Side-chain substitutions in a minibinder against a MalT-like TPR protein

This site asks a binder to cover a stretch of greasy helical surface while accommodating the acidic side chains along its edges. Leucine, isoleucine and valine call for close nonpolar packing, whereas the neighbouring carboxylates need water or a polar partner. The target is the MalT-like TPR region domain-containing protein of Pseudoalteromonas sp. NBT06-2, possibly represented here by a single domain.

Target sequence: MTGKLKLAAKLAKQKATIYASEENYLLASRLAVQSGDIASAAKLMEQVIKFKENKENLLKLHEYSRWQGNLVSALQVSLKLLKYQPNEKQLRAGLEEASSIADLAAMSDFYFVLVQKQWLKNDEYESWLTITDKAYGAEYVVTQLEKILKDLILIAF

Starting minibinder: AIETIEIILEYLIKYYDKYSRRADRRERDDDDDDDDERRERRRERRRVDRRMAKIFAEAEEALEEAQ

All structures and binding effects described here are computed, and none has been measured. Binder residues run from 1 to 67, and every residue numbered above 100 belongs to the target. The binder meets the site with two helices. Each design is made from and compared with the baseline, the best sequence so far, which is initially the starting minibinder.

Design 1 is K18R/M52R/I55Y. Lys18 in the first helix forms a salt bridge with Asp133; in the second helix, Met52 lies against Val142 and Glu146, and Ile55 against Leu149 and Lys150. Given these substitutions, the binder will likely bind far worse. Arg18 keeps the salt bridge, Arg52 has no lasting contact, and Tyr55 moves to Glu146. Lost nonpolar packing may contribute, but the three effects cannot be separated.

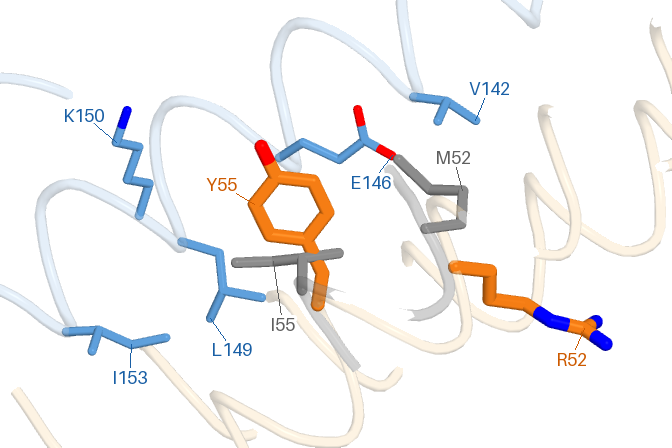
I55Y and M52R near target Val142, Glu146, Leu149 and Lys150, with old side chains gray, new ones orange and target residues blue. Each close-up shows one of several predicted models, with close polar atoms joined by dashes; the discussion ignores those that don't recur across predictions.

Design 2 makes M52R alone, replacing the methionine that touches Val142 and Glu146. The prediction is that binding stays about the same, and the baseline is retained. Arg52 again disengages, while binder Leu9, Leu12 and Tyr16 reach Leu149, Glu146 and Val142, respectively, perhaps compensating. M52R by itself therefore does not account for design 1.

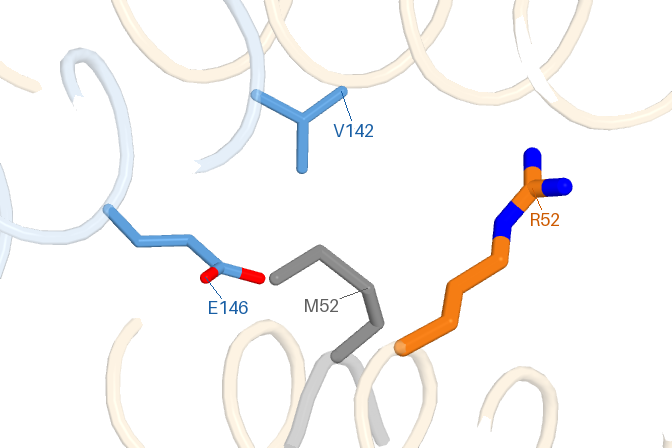
M52R beside target Val142 and Glu146.

Design 3 is L12F/R51E/A62L. Leu12, midway along the first helix, touches Val142 and Leu145; on the second, Arg51 pairs with Glu146 and Ala62 meets Ile153 and Phe157. The combination seems to hurt predicted binding greatly. Phe12 adds Glu146 and Leu149, and Leu62 adds Ala156. Glu51 pairs with Lys150 but sits near the like-charged Glu146. Repulsion or crowding may outweigh the extra contact.

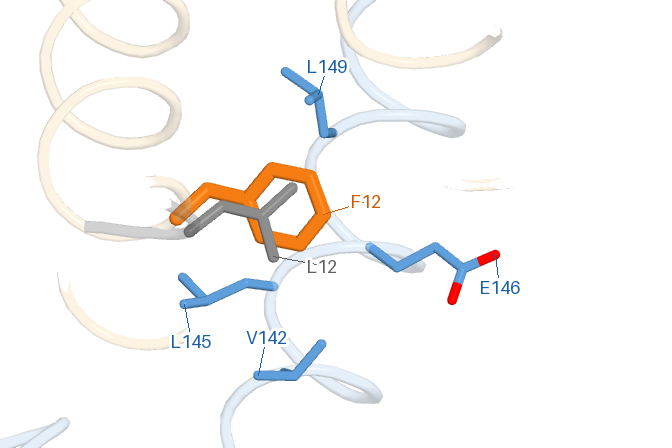
L12F among target Val142, Leu145, Glu146 and Leu149.

Design 4, L12I, swaps the leucine resting on Val142 and Leu145 for its isomer. The mutant is expected to bind much less avidly than the baseline. Ile12 retains only Leu145, and binder Ile55 slips from Leu149 and Lys150 to Glu146. Branching closer to the backbone probably spoils the fit, even though size and hydrophobicity hardly change.

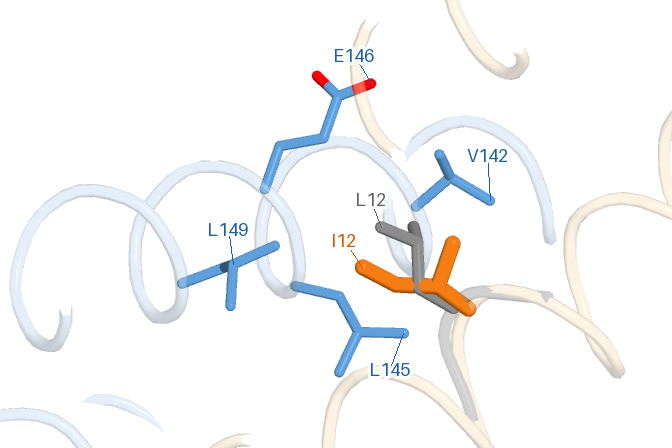
L12I with target Val142, Leu145, Glu146 and Leu149.

Design 5, V48L, lengthens a second-helix residue that only grazes Glu139. With V48L, the modelled binder grips the target worse. Leu48 finds no stable partner, although binder Leu9 gains Leu149. The contacts offer no clear explanation.

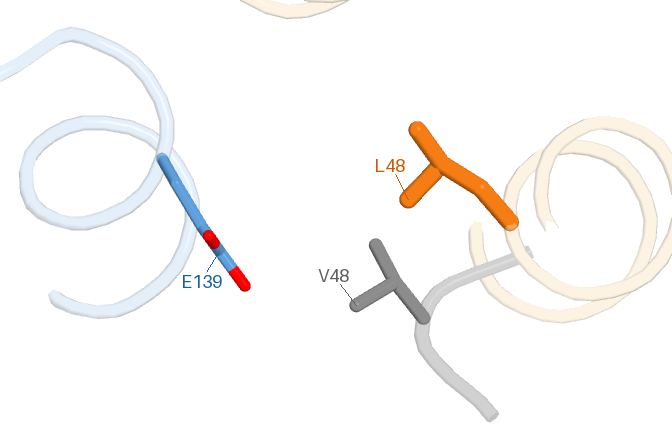
V48L near target Glu139.

Design 6, E58G, removes a second-helix side chain in marginal contact with Ile153. Given E58G, the binder is predicted to bind worse. Gly58 makes no persistent contact, and binder Ile55 loses Lys150. Glycine favours helices less than glutamate does, so a looser second helix is a plausible cause.

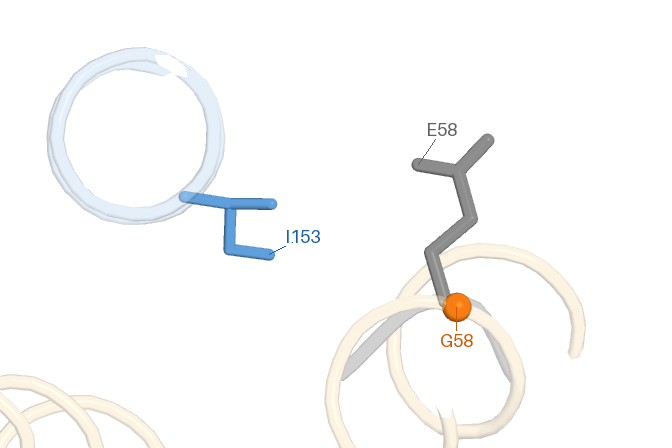
E58G near target Ile153.

Design 7, A1S, alters the loop residue at the binder's amino terminus, which has no regular contact with the target. The prediction is that A1S strengthens binding, and it is carried forward in the new baseline. Ser1 also stays clear of the target, so contacts do not explain the gain. Serine can cap the start of a helix, which might steady this one.

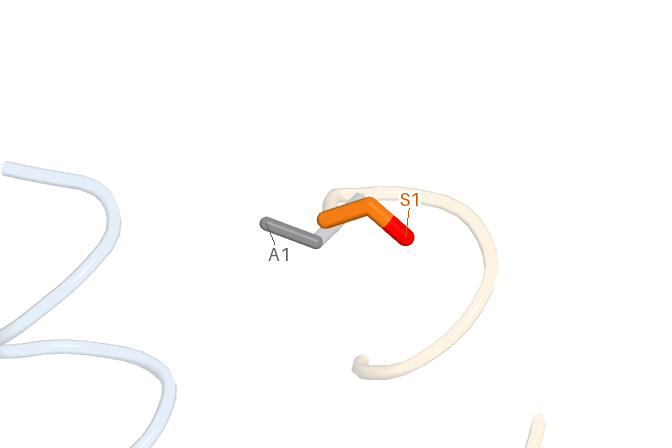
A1S, with no target residue close enough to be drawn.

Design 8 adds K18Y/V48R/A62W. Lys18 pairs with Asp133, Val48 brushes Glu139, and Ala62 sits against Ile153 and Phe157. In the computation, the set seems to hurt binding severely. Neither Tyr18 nor Arg48 holds a contact, whereas Trp62 extends to Ala156. Binder Arg22 also loses its salt bridge to Asp133, and Leu12 and Met52 leave Val142. Depriving Asp133 of its positive partners may matter, as may the bulk at position 62.

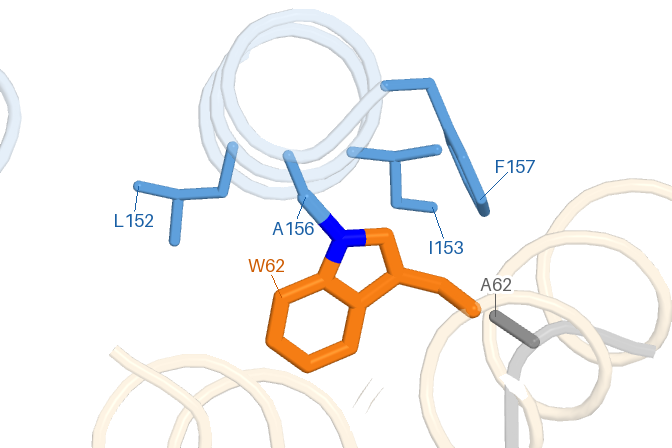
A62W beside target Leu152, Ile153, Ala156 and Phe157.

Design 9 is Y15Q/R51N/I55L. Tyr15 in the first helix spans Leu129, Asp133, Val141 and Leu145, Arg51 pairs with Glu146, and Ile55 touches Leu149 and Lys150. This mutant is expected to bind far less avidly than the baseline. Gln15 keeps only Leu129, Asn51 disengages, and Leu55 meets Lys150 and Ile153. The binder shifts, taking Thr4 and Ile5 off Leu152. Losing both an aromatic ring and a salt bridge plausibly loosens it.

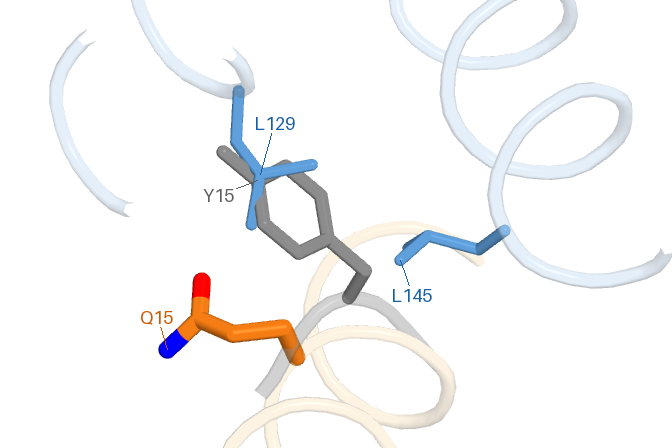
Y15Q near target Leu129 and Leu145, with the old binder laid onto the new pose.

Design 10 is I5V/E58P/A66M. Ile5, early in the first helix, contacts Leu149 and Leu152; Glu58 skims Ile153, and Ala66, at the end of the second helix, has no steady partner. With these substitutions, the predicted grip is far worse. Val5 keeps only Leu152, while Pro58 and Met66 just reach Ile153 and Ala156, respectively. Proline lacks the backbone hydrogen that a helix needs and is a reasonable suspect, though it is not tested alone.

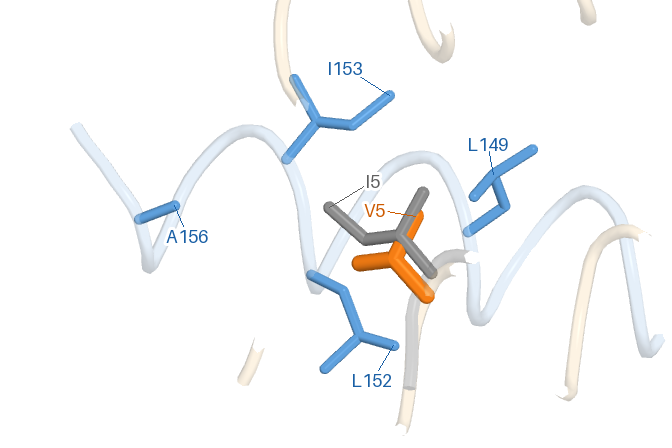
I5V with target Leu149, Leu152, Ile153 and Ala156.

Design 11, A59T, enlarges a second-helix alanine that lightly touches Leu149 and Ile153. Given A59T, the binder is expected to bind much worse. Thr59 presses more fully on both residues, while binder Met52 leaves Val142 and Glu146. A branched, hydroxyl-bearing side chain may fit poorly against this nonpolar patch.

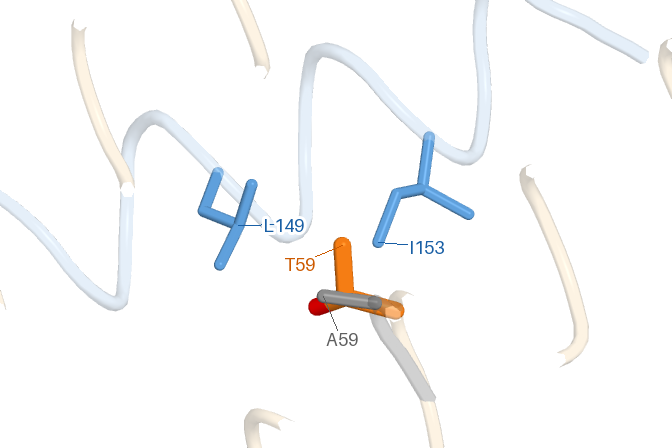
A59T facing target Leu149 and Ile153.

Design 12, Y11F, removes the hydroxyl from a first-helix tyrosine that lies against Tyr125, Glu126, Leu129 and Leu145 and hydrogen-bonds to Glu126. The prediction is that binding weakens sharply. Phe11 touches only Glu126 and Leu129, and the salt bridges from Lys14 to Glu126 and from Arg22 to Asp133 disappear. In this baseline, the hydroxyl probably helps position the ring and its helix.

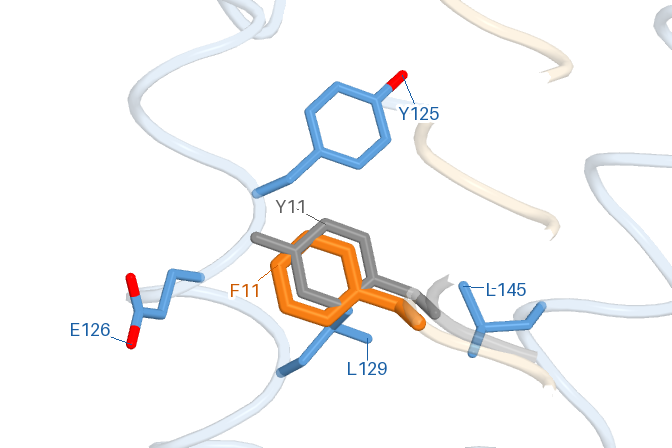
Y11F among target Tyr125, Glu126, Leu129 and Leu145.

Design 13, Y11H/E44D/I55T, changes that same tyrosine, the second-helix Glu44 near the like-charged Glu139, and Ile55 on Leu149 and Lys150. The set seems to hurt modelled binding badly. His11 retains only Leu129, Asp44 is out of contact, and Thr55 hydrogen-bonds to Glu146. Any relief of repulsion is apparently too small to repay the packing lost at positions 11 and 55.

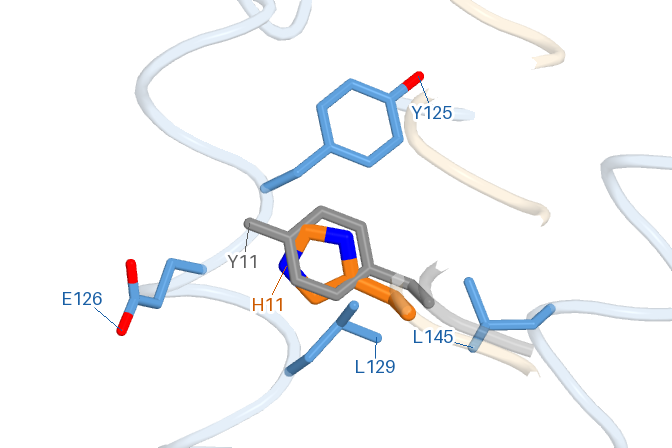
Y11H among target Tyr125, Glu126, Leu129 and Leu145.

Design 14, I5M, replaces the isoleucine on Leu149 and Leu152 with an unbranched chain. The mutant is predicted to bind about as avidly as the baseline, which keeps Ile5. Met5 holds Leu152 and trades Leu149 for Ile153, suggesting an even exchange of nonpolar surface.

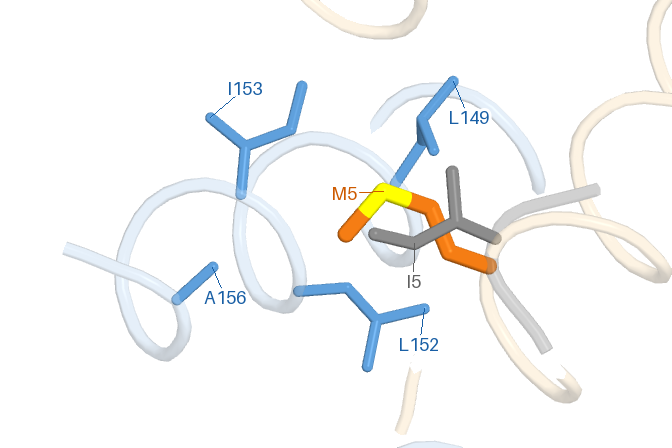
I5M with target Leu149, Leu152, Ile153 and Ala156.

Design 15, I2M, changes a residue at the start of the first helix that has no sustained target contact. With I2M, the computed grip is far worse. Met2 makes no such contact either. Binder Met52 leaves Val142 and Glu146 as Tyr16 engages them, but this distant rearrangement does not readily explain so large a loss.

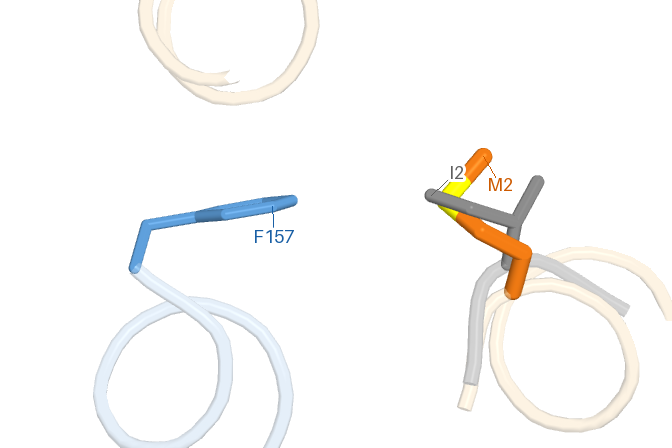
I2M with target Phe157.

Design 16, Y19H, puts a smaller ring where the first helix rests on Glu139. Given Y19H, the binder is predicted to bind far worse. His19 still touches Glu139, but binder Ile55 loses Leu149 and Lys150. The effect may be indirect, through the way the two helices sit on the target.

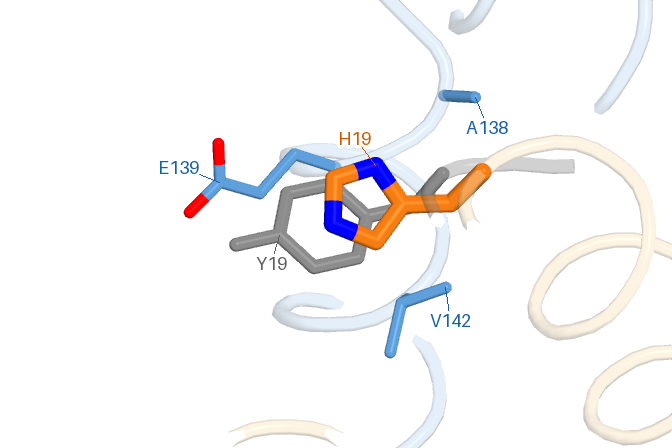
Y19H near target Ala138, Glu139 and Val142.

Design 17, I7L, alters the first-helix residue that meets Asn122 and Tyr125. The expectation is that I7L weakens binding. Leu7 keeps both partners, while binder Arg22 loses its salt bridge to Asp133. Moving the branch point may subtly change the seating of the helix.

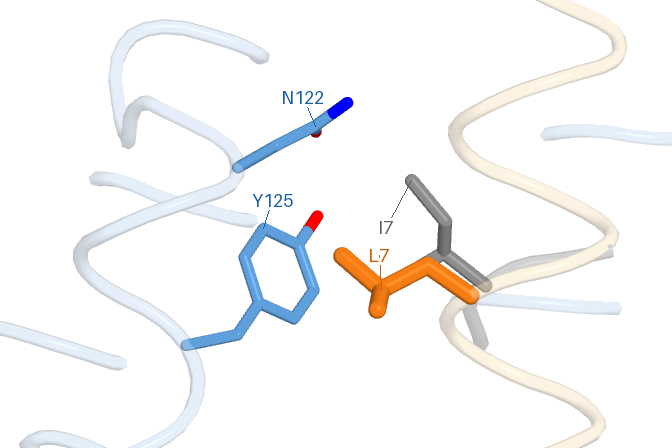
I7L beside target Asn122 and Tyr125.

Design 18, I7V, shortens the same isoleucine against Asn122 and Tyr125. This mutant is predicted to bind less avidly than the baseline. Val7 reaches only Tyr125. Taken with design 17, this suggests that both the length and the shape of isoleucine suit the position.

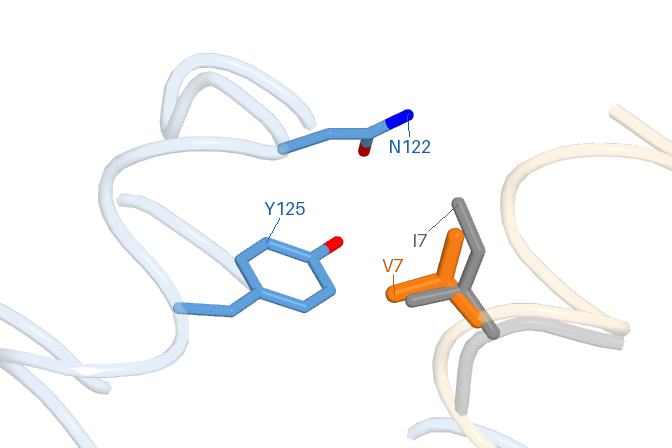
I7V beside target Asn122 and Tyr125.

Design 19 is I8T/Y15W/I55L. Ile8 in the first helix lies among Tyr125, Leu145, Ile148 and Leu149; Tyr15 covers Leu129, Asp133, Val141 and Leu145; and Ile55 touches Leu149 and Lys150. The combination seems to help predicted binding and becomes the baseline. Trp15 spreads over Leu129, Asp133, Ala138, Val141 and Val142 and hydrogen-bonds to Asp133. Thr8 keeps only Leu149, and Leu55 moves to Leu145 and Glu146. Binder Glu44 and Val48 settle against Glu139, with which Arg47 forms a salt bridge, while Tyr11 gives up Leu129, Leu145 and its hydrogen bond to Glu126. The indole offers a broad nonpolar face and a hydrogen-bond donor, which may suit this mixed patch, but no single substitution can be credited.

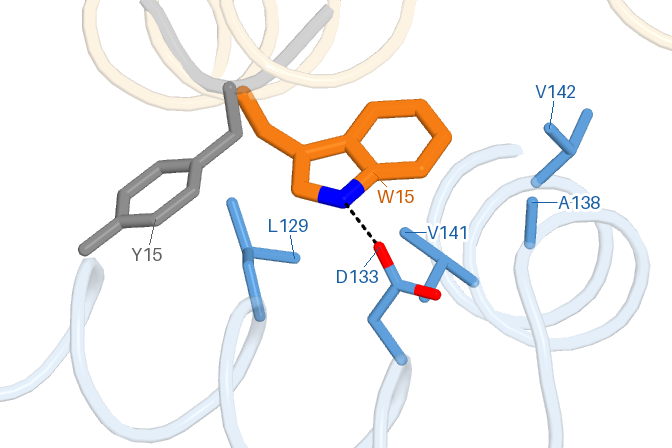
Y15W among target Leu129, Asp133, Ala138, Val141 and Val142, with the old binder laid onto the new pose.

The best design overall is design 19, which carries A1S/I8T/Y15W/I55L. It is predicted to bind far better than the starting minibinder, and its interface is modelled with confidence.

Final sequence: SIETIEITLEYLIKWYDKYSRRADRRERDDDDDDDDERRERRRERRRVDRRMAKLFAEAEEALEEAQ

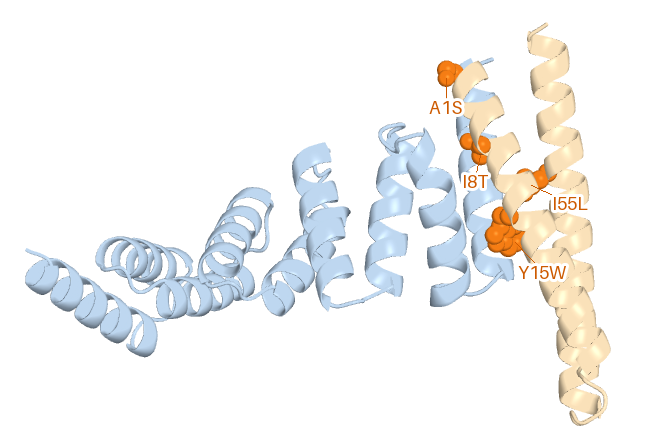
The whole final complex, with the target pale blue, the binder pale orange and the side chains that differ from the start as orange spheres.

The predictions favour a binder whose first helix lays closely fitted nonpolar side chains along the target: isoleucine or methionine at position 5 against Leu152, isoleucine at 7 against Asn122 and Tyr125, and leucine at 12 against Leu145. Where greasy surface meets acidic residues, they favour large aromatic rings bearing a polar group, namely tyrosine at 11 and 19 and tryptophan at 15, the last supported only in company with Thr8 and Leu55. In the best design, Arg22, Arg47 and Arg51 supply positive charge for Asp133, Glu139 and Glu146. Away from direct contact, Ser1 and Ile2 are preferred, whereas position 52 tolerates arginine in the starting binder.

The predictions disfavour threonine in place of Ala59, leucine at 48, glycine at 58, and even conservative swaps at positions 7, 11, 12 and 19. Less certainly, because the evidence comes from combined substitutions, they argue against proline at 58, bulky residues at 62, and removal of the ring at 15 or the positive charge at 51. On this surface, matching shape and charge appears to count for more than simply touching more of the target.